Researcher: The target is the FeoA family protein from Croceitalea, and the binder is an antibody Fv with a heavy chain (HC) and a light chain (LC), each numbered sequentially from its first residue.
Target sequence: MATVAELKKGQKGIIKEFSDAFLPIKLLELGCLPGNMVELVQVAPLKDPIYINVNGSHISIRRSVAAQIELDIIEDTPVL
Starting binder, the first baseline: VH: EVQLVESGGGLVQPGGSLRLSCAASGFNLSHSLSHWVRQATGKGLEWVSGIGGKSLKLYPDSVKGRFTISRENAKNSLYLQMNSLRAGDTAVYYCARDDLSRKGGSGGMDVWGQGTTVTVSS VL: DIQMTQSPSTLSASVGDRVTITCRASQSVDTFLAWYQQKPGKAPKLLIYKASSLQSGVPSRFSGSGSGTEFTLTISSLQPDDFATYYCKQSDDTITFGQGTKVEIK

Folding the sequences together gives this model.
Amino acid sequence: MATVAELKKGQKGIIKEFSDAFLPIKLLELGCLPGNMVELVQVAPLKDPIYINVNGSHISIRRSVAAQIELDIIEDTPVL
Amino acid sequence: EVQLVESGGGLVQPGGSLRLSCAASGFNLSHSLSHWVRQATGKGLEWVSGIGGKSLKLYPDSVKGRFTISRENAKNSLYLQMNSLRAGDTAVYYCARDDLSRKGGSGGMDVWGQGTTVTVSS
Amino acid sequence: DIQMTQSPSTLSASVGDRVTITCRASQSVDTFLAWYQQKPGKAPKLLIYKASSLQSGVPSRFSGSGSGTEFTLTISSLQPDDFATYYCKQSDDTITFGQGTKVEIK
């Protein structure tokens, strides 16, 4: 089962479920819910936090929070 | 016509239990963030629980372990099981929908019920 | 827990006055802040979400501003319907309401 923590830059996924009962309320309010899309936009220079686009909102989260968000990765791989 | 209606309030002795219900109409609870918020007479608002997604249930420390939020999707209904009740739990209890509008997200309880009163007294 | 402190606790004003209510957070809540209006015996009503966004159906005389730890609700010209209690609410990790500001007739 992939999580938001496994996304590569520019990669997208559809949220399926949460693996931990704790998630900051602000993520839910931004639309971090099953069925919504999330994209990895950027990774900070030290590899944490990560910057995501969830349902049209940009927010930075720690990888530990990202690992709680289970998703189906969209197989739209960028061409080099 | 989006609506929330609470029920199940009443008089209960300290240490007792009570189950509140909230019936939703005009939208699906299963695809929203829903809350219970209480207000003691003459006092401010206090968040006591939230539910989002399939299994995500959230509580402040003041009720954690005593209160349990749940949702029954087939009945489009939200519940609050309150155990080990104390005088300080006396309040009007509201259920509320947290609006998840598009375009950069949103964070606001846009639909509220009219409340159900819980009185914890000897 | 993030504590939300409103000031003033009570405010006396006349119709037509510009009314300002302040909400301060004990730590940054970014823009995850909303304002609610409540009249006696009624459920709260959402006015402002995301610190400054006006809820549908709310009169344009209401506005919100701020980010981080300091937030302001402004009523540009107070109307008779605006005498009520106002609450701010943060929704960062958890949810906390301010203690309320009662706006009364002078």
Nothing discussed here has been made or assayed; the structures and the effects on binding are all computed predictions. The first mutant carries two HC substitutions in CDR-H3, S106W and G107E. What happens?

Modeller: The modelled interface deteriorates sharply, and the baseline stays as it is. In the baseline, HC Ser106 pairs backbone to backbone with target Glu29, while HC Gly107 has no lasting contact. In the mutant, the model cannot place either new residue reliably. Putting a negative Glu close to the target's own Glu29 may contribute, but the two substitutions are not separated.

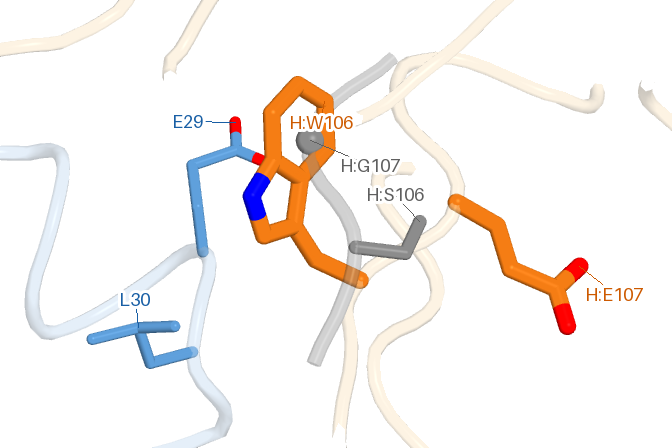
Close-up of HC S106W and G107E, with the old side chains in gray, the new ones in orange and target Glu29 and Leu30 in blue. Each close-up shows one of several predicted models, with close polar atoms joined by dashes; some don't hold up in repeat predictions, and the text doesn't count them.

Researcher: The next mutant has four substitutions: HC S55G in CDR-H2, HC L100I in CDR-H3, LC F32Y in CDR-L1 and LC S91H in CDR-L3. How does it compare with the baseline?

Modeller: Predicted affinity is far lower, so none of the four is kept. In the baseline, HC Ser55 hydrogen-bonds to target Glu17 through both backbone and side chain, and HC Leu100 rests against Glu29 and Leu33. LC Phe32 covers Lys26 and Leu30; LC Ser91 pairs with the Lys26 backbone and hydrogen-bonds to Glu29. The mutant has no trustworthy pose, so its contacts can't be read. Glycine certainly removes the side-chain bond at 55, but that is only one candidate cause among four.

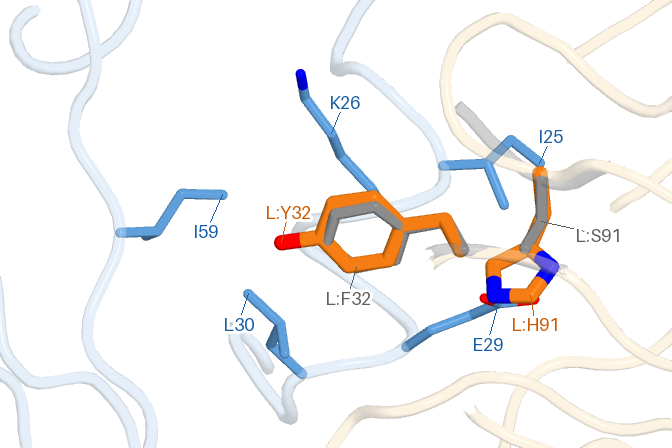
LC F32Y and S91H laid onto the starting design's pose, with target Ile25, Lys26, Glu29, Leu30 and Ile59.

Researcher: What about HC G53R in CDR-H2 together with LC S91A in CDR-L3?

Modeller: The modelled interface again deteriorates badly, and the baseline is unchanged. HC Gly53 only grazes target Phe18, Leu33 and Pro34, whereas LC Ser91 holds Lys26 through its backbone and Glu29 through a hydrogen bond. Neither replacement is placed with confidence. Alanine lacks the hydroxyl needed for a side-chain bond to Glu29, which may matter, though the bulk of Arg53 could equally be responsible.

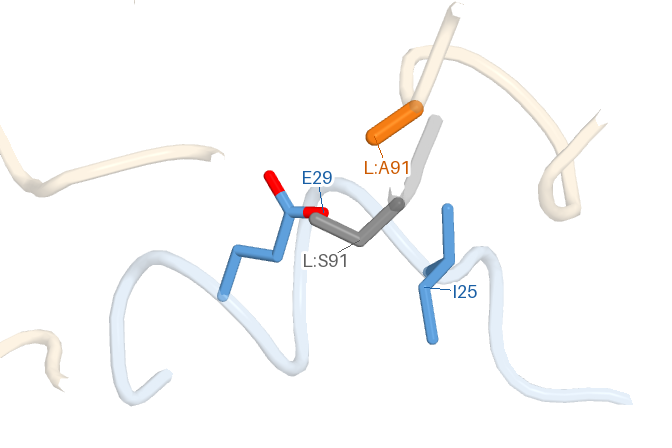
LC S91A near target Ile25 and Glu29.

Researcher: The fourth mutant combines HC K57R and L58Y in CDR-H2, HC G105R in CDR-H3 and LC D92E in CDR-L3. Where does it land?

Modeller: Predicted affinity is higher, and all four substitutions enter the baseline. The clearest change is at HC 58. Leu58 touches only target Ile25; Tyr58 lies against Phe22, Leu23, Ile25 and Leu28, and its side chain hydrogen-bonds to the Leu23 backbone. HC Arg57 grazes Ala21 much as Lys57 did, HC Arg105 makes no lasting contact, and LC Glu92 keeps the Lys26 salt bridge and the backbone pairing with Ile25 and Lys26. The gain comes despite losing the HC Ser55 bond to Glu17 and the HC Ser106 pairing with Glu29. A larger aromatic side chain with a polar hydroxyl plausibly suits this greasy patch, but the credit is shared by the group.

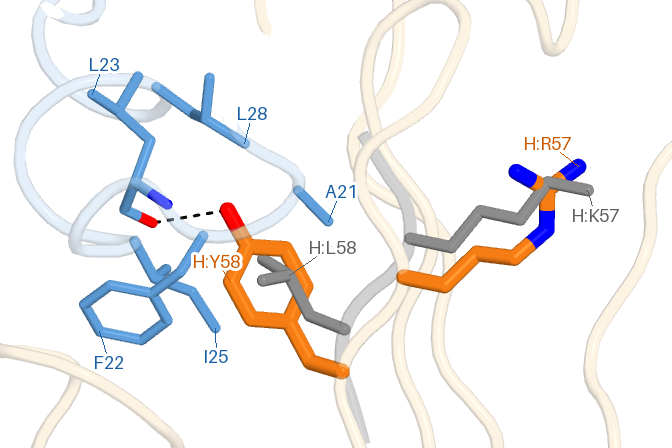
HC L58Y and K57R beside target Ala21, Phe22, Leu23, Ile25 and Leu28.

Researcher: On that baseline, HC S55R in CDR-H2 is paired with HC G107P in CDR-H3. What is the effect?

Modeller: The modelled interface improves, so Arg55 and Pro107 are carried forward. HC Ser55 was only brushing target Phe18 and Ala21; Arg55 reaches lightly over Phe18, Ser19, Asp20, Ala21 and Glu70. HC Gly107 had a marginal contact with Glu29, and Pro107 has none that lasts. Elsewhere, HC Arg57 gains backbone pairing with Ala21, while HC Tyr58 loses Leu28. A positive side chain near acidic Asp20 and Glu70 is a reasonable explanation, although no salt bridge forms and the proline's share is unknown.

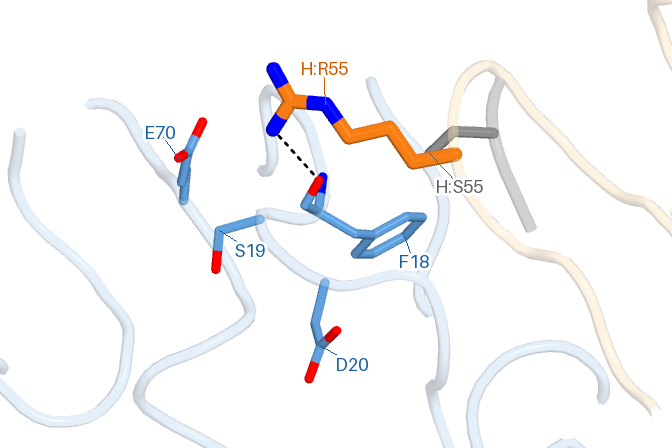
HC S55R with target Phe18, Ser19, Asp20 and Glu70.

Researcher: And HC G52Y in CDR-H2 with HC D98T in CDR-H3?

Modeller: Predicted affinity is higher once more, and both substitutions join the baseline. HC Gly52 had no lasting contact; Tyr52 sits against target Phe18, Leu28, Leu33 and Pro34. HC Asp98 had been close to Glu29, negative beside negative, and Thr98 removes that clash of charge without making a steady contact of its own. HC Trp47 also reaches Ile25, and LC Phe32 reaches Ile59. The new aromatic surface and the relieved repulsion are both plausible contributors, and this pair cannot rank them.

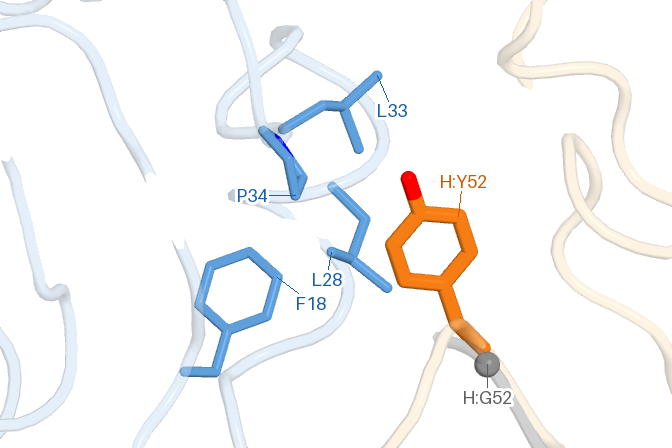
HC G52Y facing target Phe18, Leu28, Leu33 and Pro34.

Researcher: Consider four substitutions: HC Y52R in CDR-H2, HC L100R in CDR-H3, and LC S91G and D93A in CDR-L3. What do they do?

Modeller: The modelled interface deteriorates sharply, and the baseline keeps its residues. HC Arg52 retains target Leu28 and Leu33 but loses Phe18 and Pro34. HC Leu100 had covered Leu28 and Leu33; Arg100 merely skims Leu33. LC Gly91 keeps the backbone pairing with Lys26 but loses the bond to Glu29, while LC Ala93 preserves its backbone pairing with Ile25. A new salt bridge from LC Lys89 to Glu29 does not compensate. Two charged side chains on a largely nonpolar surface probably hurt, though the mutant can't apportion the loss.

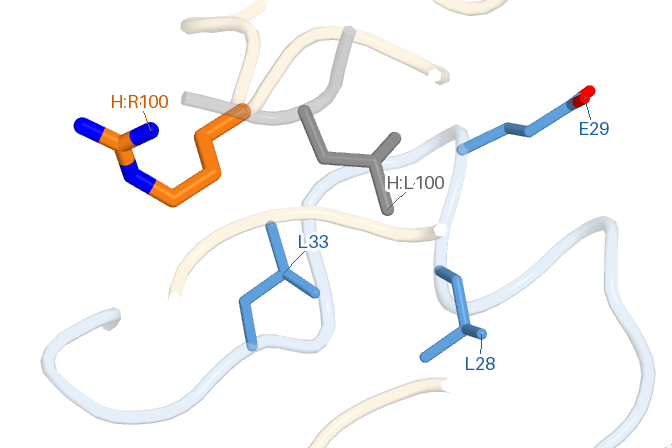
HC L100R with target Leu28, Glu29 and Leu33.

Researcher: Next, HC L56R in CDR-H2 and LC S91N in CDR-L3?

Modeller: Predicted affinity is far lower, and neither is kept. HC Leu56 is nestled among target Phe18, Ala21, Phe22, Leu23 and Leu28. Arg56 keeps only Leu23 from that set and adds a side-chain hydrogen bond to the Ala21 backbone. LC Asn91 preserves both of Ser91's interactions, with Lys26 and Glu29, so suspicion falls mainly on HC 56, without proof. A charged side chain is a likely misfit on such a nonpolar surface, even though HC Arg55 now forms a salt bridge with Asp20.

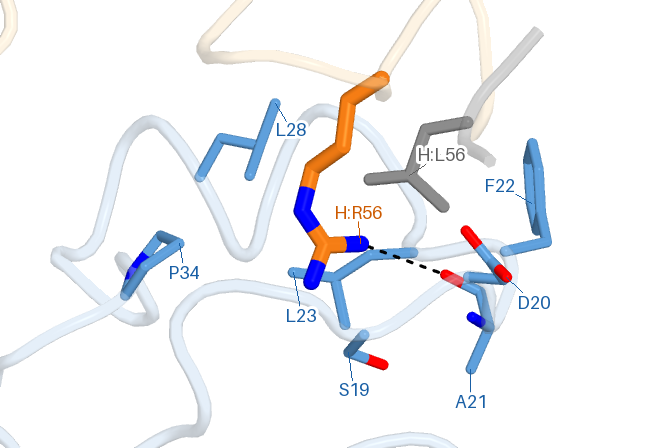
HC L56R among target Ser19, Asp20, Ala21, Phe22, Leu23, Leu28 and Pro34.

Researcher: How does the baseline respond to HC R55S in CDR-H2 plus LC E92Y in CDR-L3?

Modeller: It hardly responds: predicted affinity is essentially unchanged, and the baseline retains Arg55 and Glu92. HC Arg55 rests on target Ser19; Ser55 instead uses its side chain to hydrogen-bond to the backbones of Phe18 and Asp20. LC Tyr92 gives up the salt bridge with Lys26 but hydrogen-bonds to it, stays against it, and keeps the backbone pairing with Ile25 and Lys26. Those polar replacements may offset what is lost, including the LC Phe32 contact with Ile59.

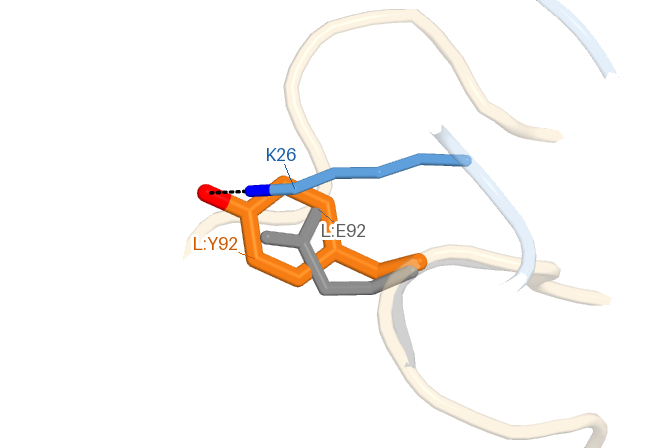
LC E92Y beside target Lys26.

Researcher: Four HC substitutions come together here: Y52L, R55S and Y58L in CDR-H2, with P107G in CDR-H3. What is the result?

Modeller: The modelled interface deteriorates, and the baseline stands. HC Leu52 holds only target Leu28, losing Phe18, Leu33 and Pro34. HC Leu58 keeps Ile25 but loses Phe22, Leu23 and the hydrogen bond to the Leu23 backbone. HC Ser55 bonds to the Phe18 backbone, and HC Gly107 has little left of Pro107's contact with Glu29. Leucine is smaller than tyrosine and has no hydroxyl, which fits the thinner contacts, but four changes share the blame.

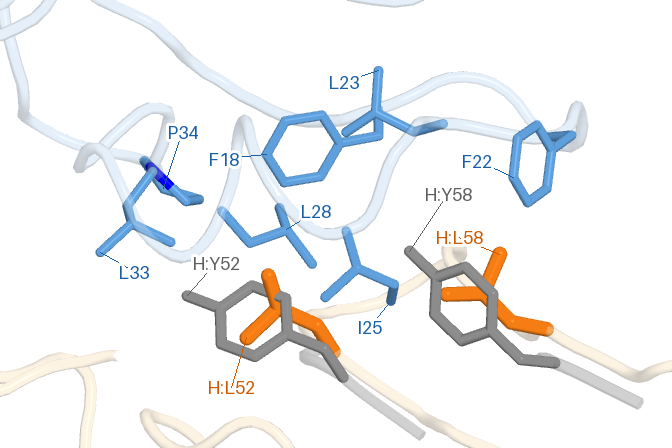
HC Y58L and Y52L with target Phe18, Phe22, Leu23, Ile25, Leu28, Leu33 and Pro34.

Researcher: What follows from HC L100V in CDR-H3 and LC E92K in CDR-L3, the latter a reversal of charge?

Modeller: Predicted affinity stays level, and neither substitution is adopted. HC Val100 still covers target Leu28 and Leu33. LC Lys92 loses the salt bridge and side-chain contact with Lys26 but keeps the backbone pairing with Ile25 and Lys26. That persistent pairing may explain why the position tolerates even a positive residue near a positive lysine.

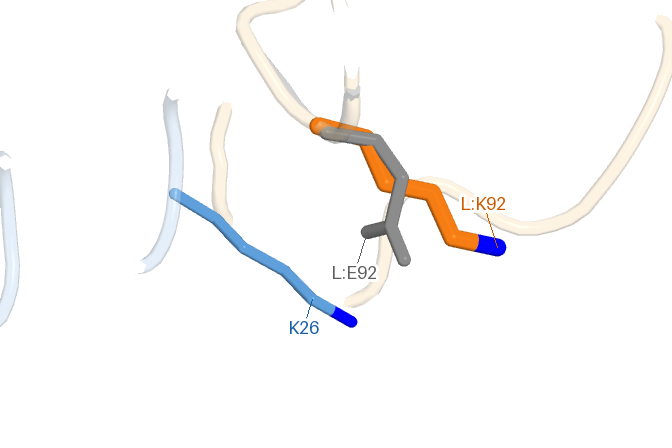
LC E92K near target Lys26.

Researcher: HC Y58L returns, this time with HC P107Y in CDR-H3. What changes?

Modeller: The modelled interface is worse, so Tyr58 and Pro107 remain. HC Leu58 keeps target Phe22 and Ile25 but loses Leu23, both as a contact and as a hydrogen-bond partner. HC Tyr107 still lies against Glu29, which makes the loss at 58 the likelier cause. Contacts from HC Trp47 to Ile25 and HC Leu56 to Phe22 also vanish, as does LC Glu92's pairing with Ile25.

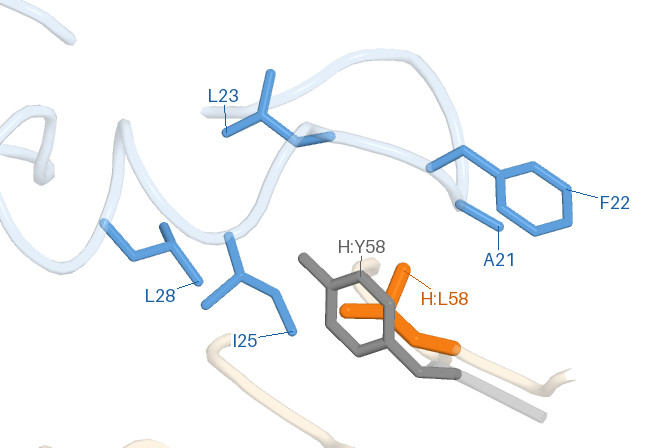
HC Y58L, paired with P107Y, near target Ala21, Phe22, Leu23, Ile25 and Leu28.

Researcher: Suppose CDR-H2 takes HC R55N and Y58I instead?

Modeller: Predicted affinity is lower, and the baseline is retained. HC Asn55 trades the contact with target Ser19 for a side-chain hydrogen bond to the Phe18 backbone. HC Ile58 touches only Ile25, losing Phe22, Leu23 and the bond to the Leu23 backbone. Isoleucine, like leucine, cannot supply that bond, which probably matters, though Asn55 could also contribute.

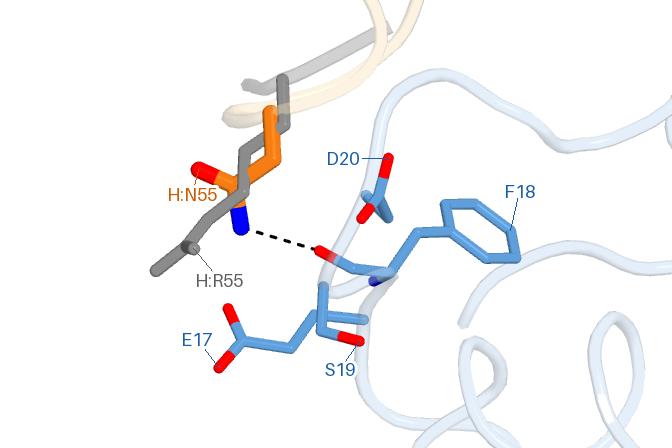
HC R55N with target Glu17, Phe18, Ser19 and Asp20.

Researcher: Another CDR-H2 set, HC K54R, R55S and Y58L, is joined by LC E92D in CDR-L3. How does this mutant fare?

Modeller: The modelled interface deteriorates, and all four are dropped. HC Arg54 keeps Lys54's contact with target Glu17 and adds a salt bridge, while HC Ser55 bonds to the Phe18 backbone. LC Asp92 reproduces every Glu92 interaction. HC Leu58, however, loses Leu23 and its hydrogen bond. Since the other three sites keep or replace their contacts, the missing tyrosine hydroxyl is again the most plausible reason.

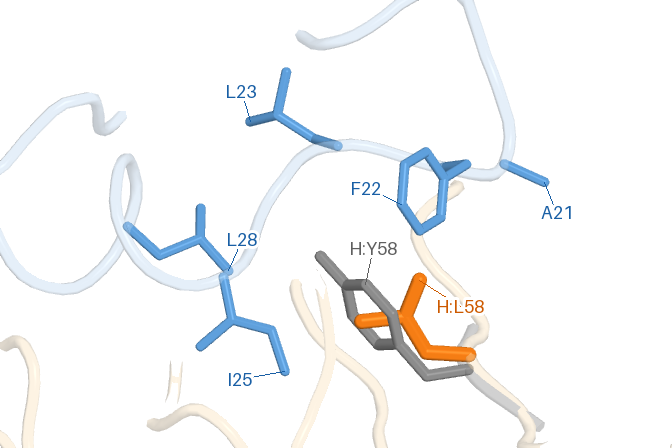
HC Y58L, in the set with K54R and R55S, near target Ala21, Phe22, Leu23, Ile25 and Leu28.

Researcher: And HC L100V in CDR-H3 with LC D93M in CDR-L3?

Modeller: There is no real change in predicted affinity, and the baseline is kept. LC Met93 reaches target Phe22 and Pro24 while preserving its backbone pairing with Ile25. Against that, HC Val100 keeps Leu33 but not Leu28, LC Phe32 loses Ile59, and LC Glu92 loses its pairing with Ile25. The new nonpolar contacts may simply be balanced by these losses.

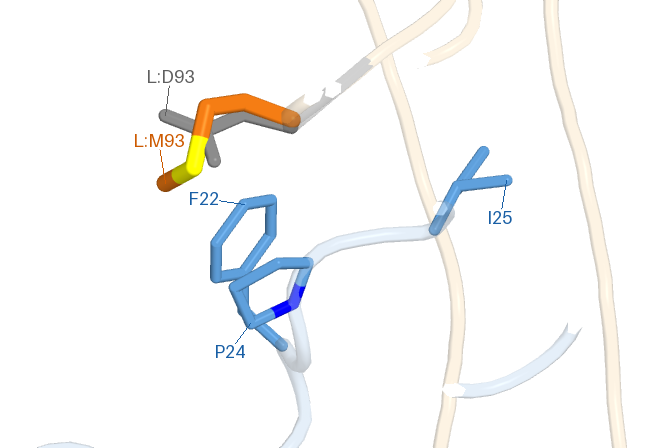
LC D93M with target Phe22, Pro24 and Ile25.

Researcher: Which design stands at the end, and what does this target want from a binder?

Modeller: The best is the baseline set by G52Y and D98T. It carries HC G52Y, S55R, K57R, L58Y, D98T, G105R and G107P, plus LC D92E, and its predicted affinity is far higher than the starting design's.
Final binder: VH: EVQLVESGGGLVQPGGSLRLSCAASGFNLSHSLSHWVRQATGKGLEWVSGIYGKRLRYYPDSVKGRFTISRENAKNSLYLQMNSLRAGDTAVYYCARTDLSRKGRSPGMDVWGQGTTVTVSS VL: DIQMTQSPSTLSASVGDRVTITCRASQSVDTFLAWYQQKPGKAPKLLIYKASSLQSGVPSRFSGSGSGTEFTLTISSLQPDDFATYYCKQSEDTITFGQGTKVEIK

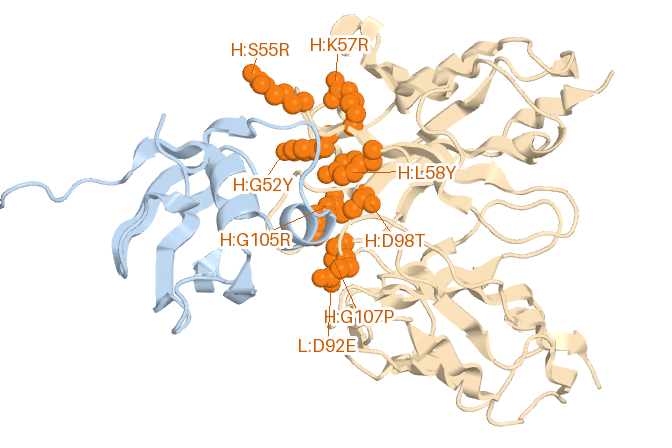
The whole final complex, with the target in pale blue, the binder in pale orange and the side chains that differ from the start as orange spheres.

Modeller: The predictions favor a nonpolar, partly aromatic CDR-H2 against the target's nonpolar residues between Phe18 and Pro34. HC 58 has the strongest case: tyrosine arrives with an improvement, and every mutant replacing it with leucine or isoleucine is worse, though never alone. HC 52 also favors tyrosine, and HC 56 favors leucine; arginine at either appears only in sharply worse mutants, always with company. HC 100 accepts leucine or valine, while arginine looks risky.

Near target Glu29, avoiding extra negative charge at HC 98 and 107 is sensible but not isolated. LC Ser91 is best left alone, since every mutant altering it does much worse, although other changes always accompany it. More freedom exists at LC 92, where backbone pairing seems to matter more than side-chain charge, and at HC 55, where serine can stand in for arginine.